The binder covers a mostly helical surface of a bacterial histidine kinase, where nonpolar patches lie on either side of a group of charged side chains. It is a 78-residue minibinder that lays two helices across this surface. All structures and outcomes here are computed rather than measured, so every effect on binding is a prediction.

Target sequence: MKNVEQILKSKAEHQTVYAIGPDDSVLDALKLLAEKNIGALPVLEDGQVVGIVSERDYARKLVLKGRSSAATPVREIMSAPVVTVEPKHNLEYCMNLMTNRHLRHLPVVHNGKLLGLLSIGDLVKETIAEQAGLILQLEQYIRGETA

Starting binder sequence: MTPAQREFRRLARRFLRRLDQLEAAFIALLDAVQSGADSRASRRRALRALRRLLRARRSLYRFFRRNEPAFERGGIDQ

The predicted pose of the binder on its target:
């Protein structure tokens, strides 16, 4: 079972950790989300993760409410408080945490430093990759027995 | 409400539905993995839900870019 550090490394072509400030506009957040092709941003204040702003927050709290993205600061729509994980936590721990606490994103923090962000999509892809590897191993075993 | 505003809200609602569907598929996948059951159907359902979400996301942003001029310029202005 992979841990968070290994999952982050498998995403490593995007080495930069992206974040936004609570007083930045939702429009600024949307530009960054679109440019980097990601669904959420950790919100940092004084080096600490104080929230998460997501495309879900934008859709629910701005689009359906008819509010301006340029005029709304991130803090007004961000999700808080934040639950974080550490690099040594494993995939199953993160999946259970998301499910039990109804979380869609988990910032990864080590020694007070933000290292990345995990999403449900990331965990789905990783779970599928682990299952596909197992299925391939079983198929190779079966072919060896019948050949 | 203008036709553009109505369309924007329709796209946002679809995006939110796809998110709900992905979350449901994620829970089903976790249950299958933890129980040791066959996860083939739950994996396919989660992948399908993820693809639908990504398509809904693209449609929402395409509409937003067309209707928010500051978005197109604000990325590299100044």
């Amino acid at each position: 079972m992979k841990n968070v550090e290994q999952i982050l490394k498998s995403k490593a072509e995007h080495q930069t950790v992206y974040a936004i400030g609570p007083d930045d506009s939702v429009l600024d957040a949307l530009k960054l989300l679109a440019e980097k092709n990601i669904g959420a941003l950790p919100v940092l204040e004084d080096g600490q993760v104080v929230g998460i702003v997501s495309e879900r927050d934008y859709a629910r709290k701005l689009v359906l409410k008819g509010r301006s993205s340029a005029a709304t600061p991130v803090r007004e729509i961000m999700s808080a408080p934040v639950v974080t994980v550490e690099p040594k936590h494993n995939l199953e721990y993160c999946m259970n945490l998301m499910t039990n606490r109804h979380l869609r994103h988990l910032p990864v923090v080590h020694n007070g430093k933000l290292l990345g962000l995990l999403s449900i999509g990331d965990l789905v892809k990783e779970t599928i990759a682990e299952q596909a590897g197992l299925i391939l191993q079983l198929e190779q075993y079966i072919r060896g027995e019948t050949a | 409400m203008t036709p553009a505003q109505r369309e924007f809200r329709r796209l946002a609602r679809r995006f939110l539905r796809r998110l709900d569907q992905l979350e449901a598929a994620f829970i089903a996948l976790l249950d299958a993995v933890q129980s040791g059951a066959d996860s083939r159907a739950s994996r396919r359902r989660a992948l399908r839900a993820l693809r639908r979400l990504l398509r809904a996301r693209r449609s929402l942003y395409r509409f937003f870019r067309r209707n928010e001029p500051a978005f197109e310029r604000g990325g590299i202005d100044q």

Each mutant is made from, and compared with, the current lead, the best design up to that point. Mutations are always in the binder.

Problem: Binder R57, on helix 2, packs against target E55 and forms a salt bridge with it, while hydrogen bonding to target N37 and the backbone of L33 and I38. Is it correct to say that R to I at position 57 outperforms the starting design in binding?

Solution: No, it is predicted to underperform by a wide margin. The mutant cannot be placed reliably on the target. Isoleucine has neither charge nor side-chain hydrogen bond donors, so losing this polar network is the likely cause.

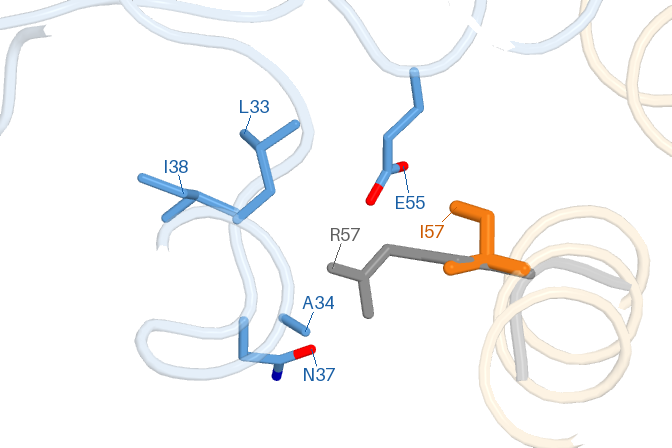
R to I at position 57 is overlaid on the earlier pose, with the old side chain gray, the new one orange, and target L33, A34, N37, I38 and E55 blue. Only one of the repeated predictions is pictured each time, with dashes for its possible hydrogen bonds; the text follows the consensus of the predictions, so the two can differ.

Problem: Say we engineer R to S at position 57, replacing the same arginine that links target E55, N37 and the nearby backbone. Gain, loss, or no real change in binding?

Solution: A large predicted loss. Again no dependable arrangement of the complex emerges. Serine is polar, but probably too short to stand in for the bonds arginine makes in this design.

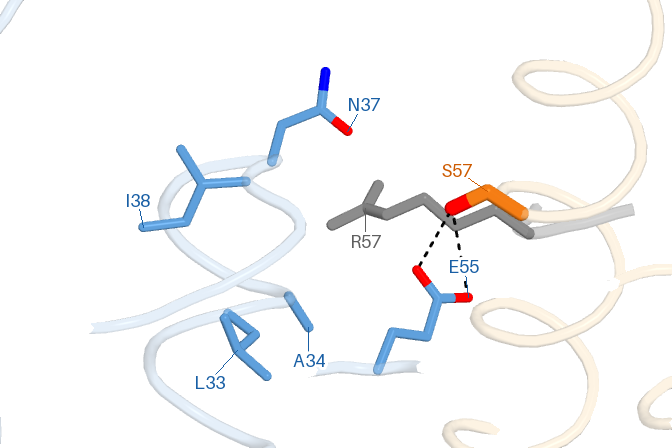
R to S at position 57 is shown with target L33, A34, N37, I38 and E55.

Problem: Binder F8, early in helix 1, rests against target V63. If F to L at position 8 goes in, is the complex more or less stable?

Solution: Much more stable, by prediction, and this mutant becomes the current lead. L8 still meets V63, while binder A12 loses contact with target L64 and binder F15 with target A59. The smaller leucine may fit more comfortably than a rigid ring, but the contacts do not explain so large a gain.

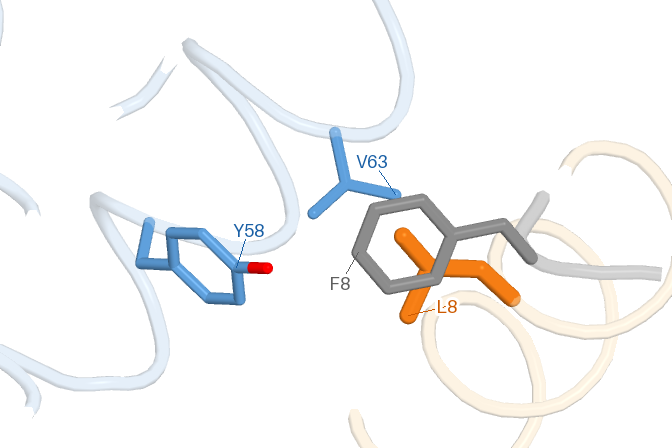
F to L at position 8 is shown with target Y58 and V63.

Problem: With L8 in place, binder R57 still pairs with target E55 and hydrogen bonds to L33, N37 and I38. Could you check whether R to A at position 57 gives the target a stronger partner?

Solution: No, the modelled partner is far weaker. Its position on the target is uncertain. A methyl group can replace none of those bonds, which suggests that this lead also depends on them.

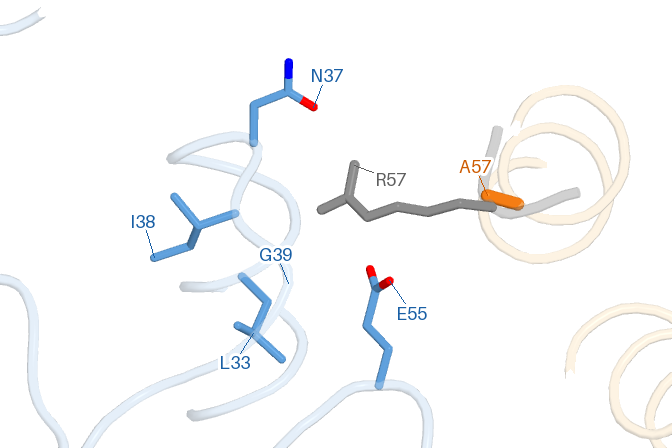
R to A at position 57 is shown with target L33, N37, I38, G39 and E55.

Problem: Binder A46, on helix 2, sits against target V124. Does A to L at position 46 disrupt the association?

Solution: Yes, association is predicted to suffer. L46 only grazes V124, and the binder shifts. Binder F26 and L30 lose contact with target M98 and N96, respectively, and binder Q34 loses its hydrogen bond to target E92. There seems to be too little room for leucine, with consequences that reach the other helix.

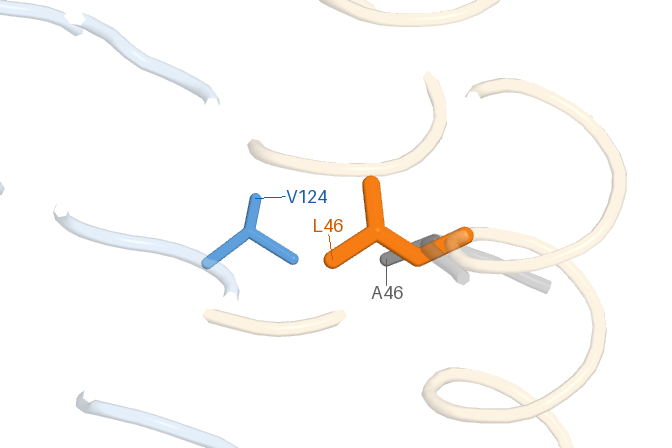
A to L at position 46 is shown with target V124.

Problem: Binder A12, on helix 1, touches target A59 and V63. Suppose A to W at position 12 is present. Does this make a poorer binder?

Solution: Yes, a far poorer one is expected. No trustworthy binding geometry is found. Alanine lets helices approach closely, and the bulky indole probably prevents that approach.

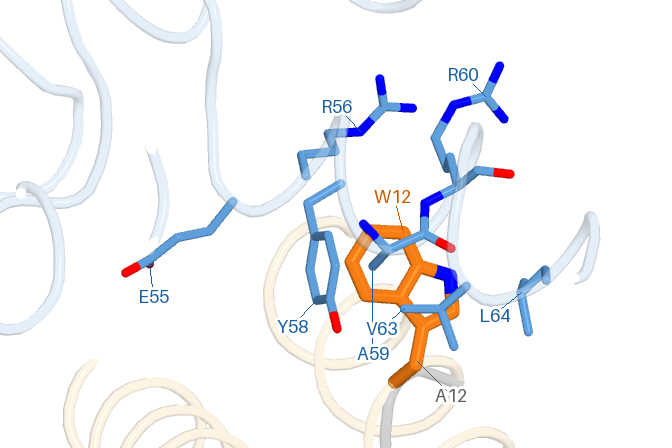
A to W at position 12 is overlaid on the earlier pose, among target E55, R56, Y58, A59, R60, V63 and L64.

Problem: Is it correct to say that A to V at position 46, enlarging the alanine that faces target V124, outperforms the current lead?

Solution: No, its computed binding is worse. The binder shifts, leaving V46 just brushing target L138. Binder L22 parts from target I120, and binder F26 from target M95 and M98. As with leucine, the added bulk appears to unseat neighbouring packing.

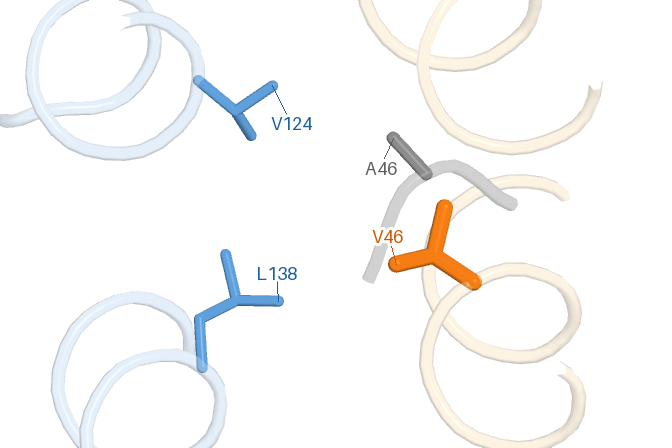
A to V at position 46 is shown with target V124 and L138.

Problem: Binder L19, midway along helix 1, lies against target R56. Say we engineer L to S at position 19. Gain, loss, or no real change?

Solution: A predicted gain, and this mutant, carrying both L8 and S19, becomes the current lead. S19 hydrogen bonds to target R56 and R104, binder D20 gains salt bridges to both, and binder E23 gains packing against R104. A small hydroxyl likely suits these arginines better than a hydrocarbon, and may give D20 room to reach them. Meanwhile, binder R57 gives up its hydrogen bonds to target N37 and the I38 backbone.

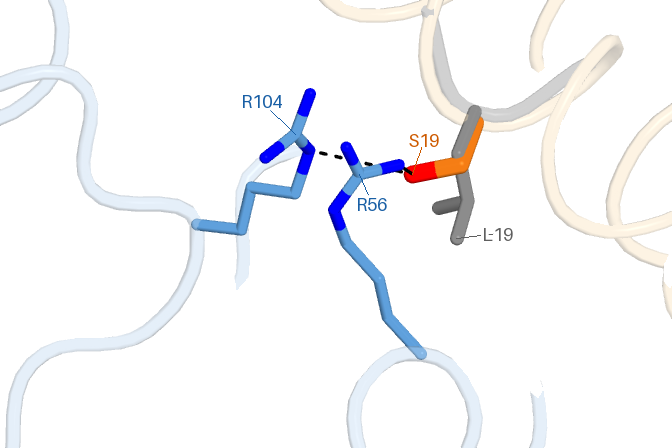
L to S at position 19 is shown with target R56 and R104.

Problem: Binder F26, on helix 1, nestles among target M95, M98, I120, L123 and V124. If F to I at position 26 goes in, is the complex more or less stable?

Solution: Far less stable, as modelled. I26 reaches only I120 and V124, and binder L22 and E23 both lose contact with target I120. Being hydrophobic is apparently not enough here, as the pocket seems to need the reach and breadth of the ring.

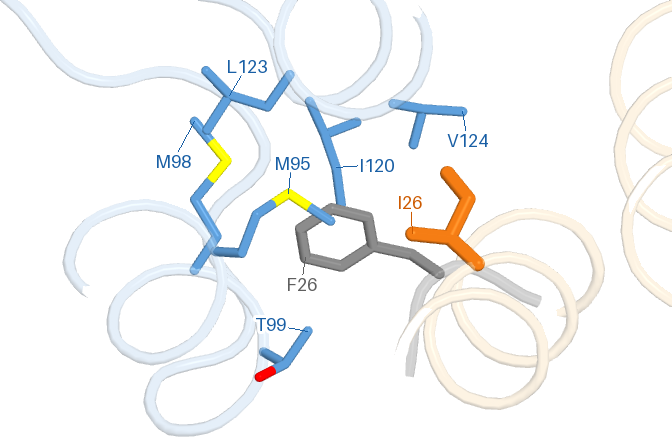
F to I at position 26 is shown with target M95, M98, T99, I120, L123 and V124.

Problem: In the current lead, binder R57 contacts only target E55, through packing and a salt bridge. Could you check whether R to D at position 57 gives the target a stronger partner?

Solution: No, an equivalent one is predicted, and the lead keeps R57. D57 puts a negative charge near E55, which is normally unfavorable. Binder D77 gains a hydrogen bond to target Y58, while binder R9 loses its bond to the target V63 backbone and binder F71 leaves target L30. The earlier mutations at 57 removed a wider network in designs lacking S19. The position may matter less now that S19 and D20 hold the target arginines, though aspartate is untested in those earlier designs.

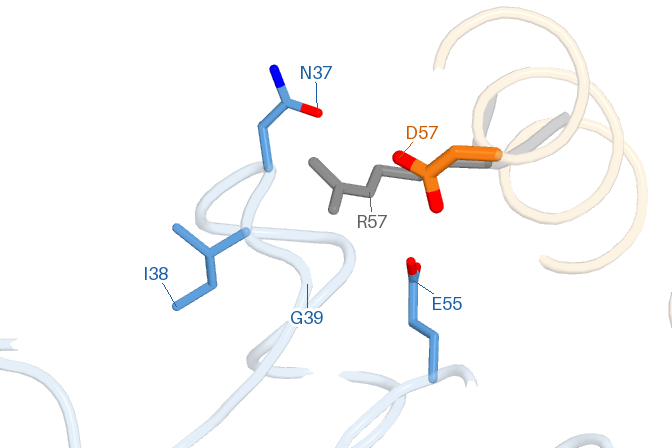
R to D at position 57 is shown with target N37, I38, G39 and E55.

Problem: Binder F64, on helix 2, covers target L27, L30, K31 and A34. Does F to I at position 64 disrupt the association?

Solution: No, predicted association is essentially unaffected, and the lead stands. I64 lies against target Y58 instead. Binder Y61 loses contacts with target L33, N37 and I38, while binder R57 gains hydrogen bonds to N37 and the L33 backbone. These exchanges may roughly cancel.

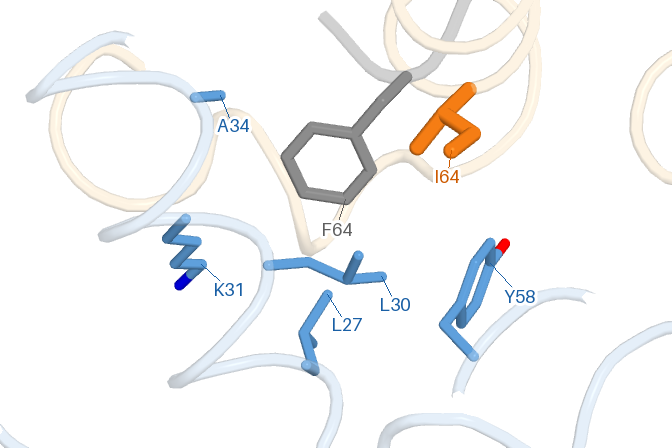
F to I at position 64 is shown with target L27, L30, K31, A34 and Y58.

Problem: Binder R43, near the start of helix 2, leans on target I128 and Q131. Suppose R to M at position 43 is present. Does the binder become poorer?

Solution: No, it is computed to be about as good as before, and the mutation is not kept. M43 retains both contacts, and binder R40 now touches target I135. Arginine probably contributes through its hydrocarbon stem here, which methionine can mimic.

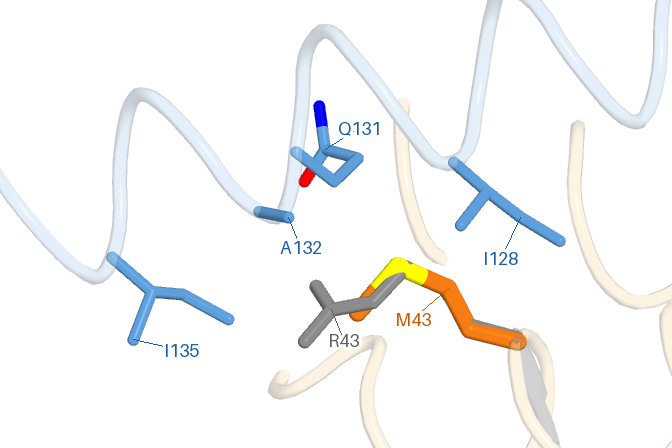
R to M at position 43 is shown with target I128, Q131, A132 and I135.

Problem: Binder F15, on helix 1, lies over target E55 and R56. Is it correct to say that F to H at position 15 outperforms the current lead?

Solution: No, predicted performance is on par, so F15 stays. H15 touches E55 and hydrogen bonds to it, but no longer meets R56, and binder R9 loses its bond to the target V63 backbone. The new bond may only repay those losses and the cost of shedding water.

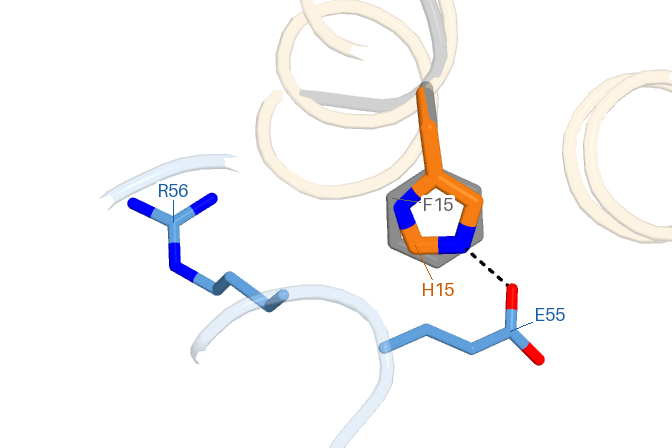
F to H at position 15 is shown with target E55 and R56.

Problem: Say we engineer F to L at position 64, replacing the ring that spans target L27, L30, K31 and A34. Gain, loss, or no real change?

Solution: No real change in modelled binding, and F64 remains. Like isoleucine, leucine moves to target Y58, with the same trade of contacts between binder Y61 and R57. This region appears able to rearrange around different sizeable hydrophobic side chains.

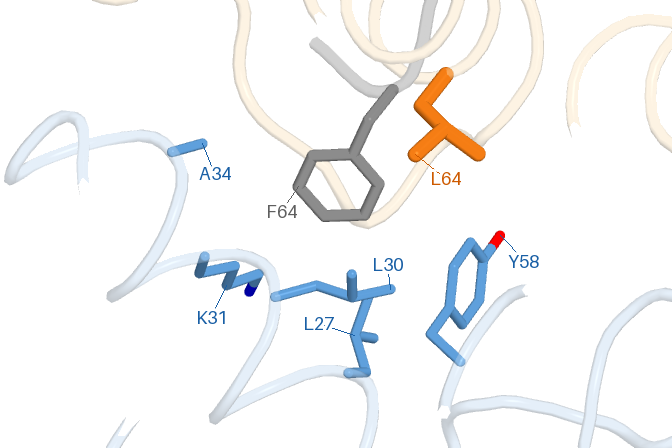
F to L at position 64 is shown with target L27, L30, K31, A34 and Y58.

Problem: If R to Y at position 43 goes in, where arginine meets target I128 and Q131, is the complex more or less stable?

Solution: About equally stable, by prediction, leaving the lead unchanged. Y43 keeps I128 but not Q131, and binder S39 loses its hydrogen bond to target Q131. Together with methionine, this suggests that the position needs no positive charge and that these Q131 contacts add little.

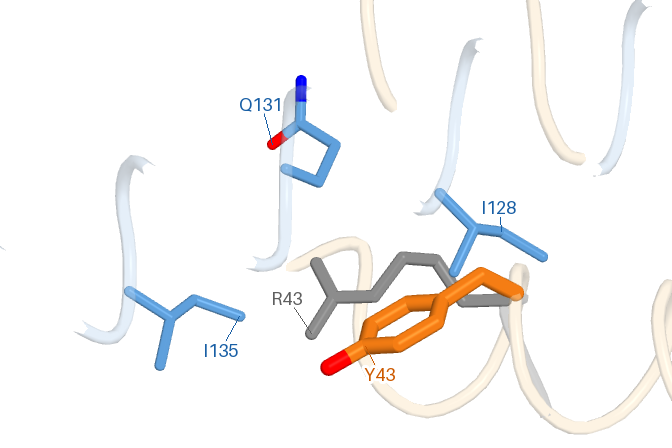
R to Y at position 43 is shown with target I128, Q131 and I135.

Problem: Binder E23, on helix 1, hydrogen bonds to target H102, forms a salt bridge with R104, and touches R104 and I120. Could you check whether E to N at position 23 makes a stronger partner?

Solution: No, an equivalent one is expected, and E23 is retained. N23 preserves the packing but loses the hydrogen bond and salt bridge. These may be dispensable because binder S19 and D20 also engage target R104.

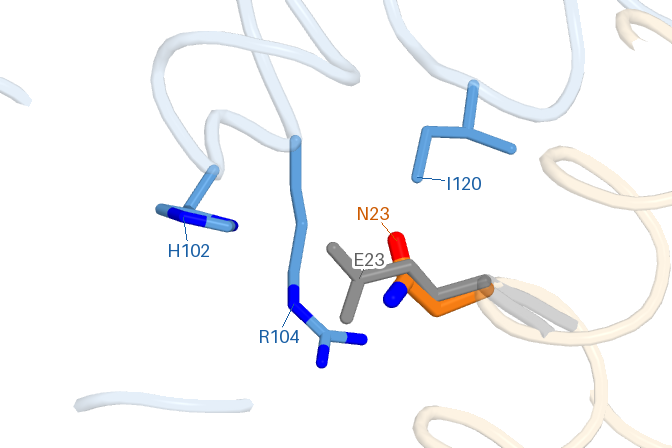
E to N at position 23 is shown with target H102, R104 and I120.

Problem: Binder V33, near the end of helix 1, contacts target Q131. Does V to M at position 33 disrupt the association?

Solution: No, computed association is about the same, and V33 stays. M33 reaches target M95 and T127 instead, and binder L29 also meets M95. Binder R43 swaps packing with target I128 for a hydrogen bond to the T127 backbone, and binder S39 loses its bond to target Q131. The longer side chain seems to redistribute contacts without net benefit.

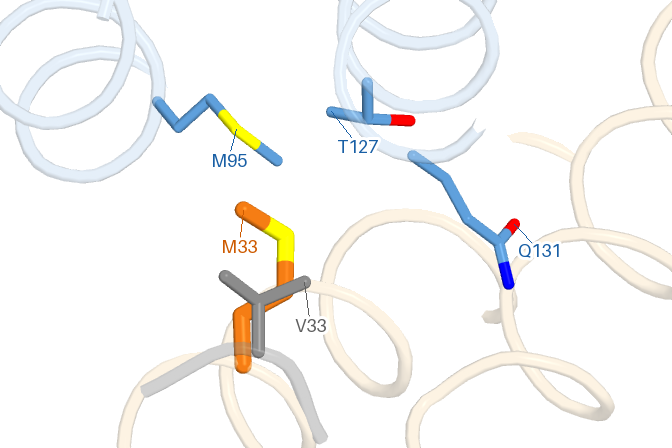
V to M at position 33 is shown with target M95, T127 and Q131.

Problem: Binder L8 rests against target V63. Suppose L to I at position 8 is present. Does the binder become poorer?

Solution: No, it is predicted to bind about as well, and the lead keeps L8. I8 also touches V63, so either branched aliphatic side chain appears to suit this spot.

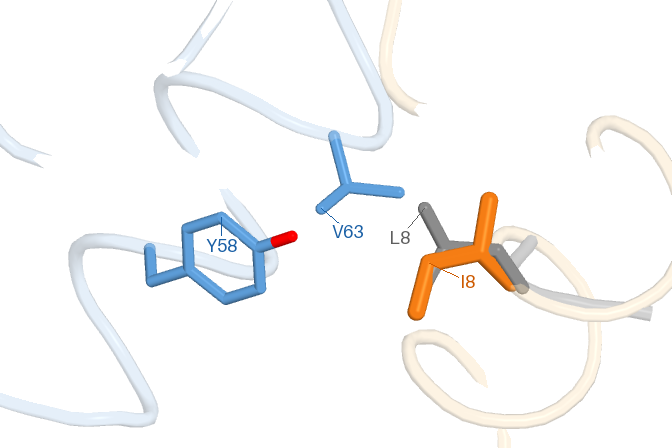
L to I at position 8 is shown with target Y58 and V63.

The best design overall carries F to L at position 8 and L to S at position 19. It is predicted to bind far better than the start, and its interface is modelled with confidence.

Final binder sequence: MTPAQRELRRLARRFLRRSDQLEAAFIALLDAVQSGADSRASRRRALRALRRLLRARRSLYRFFRRNEPAFERGGIDQ

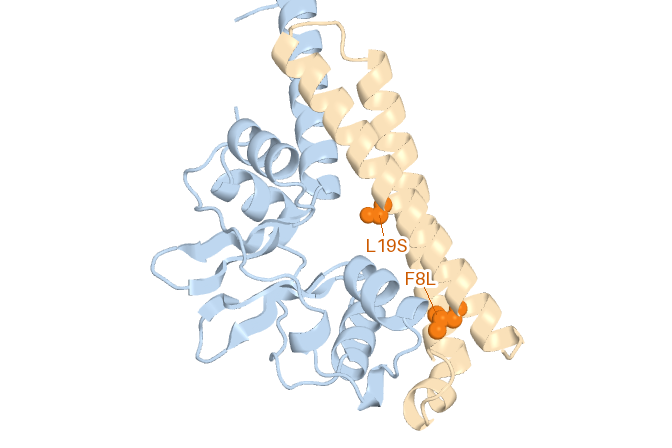
The whole final complex is shown with the target pale blue, the binder pale orange, and the changed side chains, L8 and S19, as orange spheres.

For this target, the predictions favor closely fitted nonpolar side chains on either side of a polar centre. Beside target V63, they prefer leucine or isoleucine to phenylalanine at binder position 8. In the pocket lined by target M95, M98, I120, L123 and V124, they strongly prefer phenylalanine to isoleucine at binder position 26. Between these patches, they favor serine over leucine at binder position 19, where it joins binder D20 in engaging target R56 and R104.

Arginine is the safest predicted choice at binder position 57, opposite target E55. Replacing it is very costly where it holds a wider hydrogen bond network, although aspartate is tolerated in the design with S19. The predictions also argue against enlarging the alanines at binder positions 12 and 46, where space appears tight. Binder positions 15, 23, 33, 43 and 64 accept the substitutions tried, and a new contact at one of them does not by itself bring better predicted binding.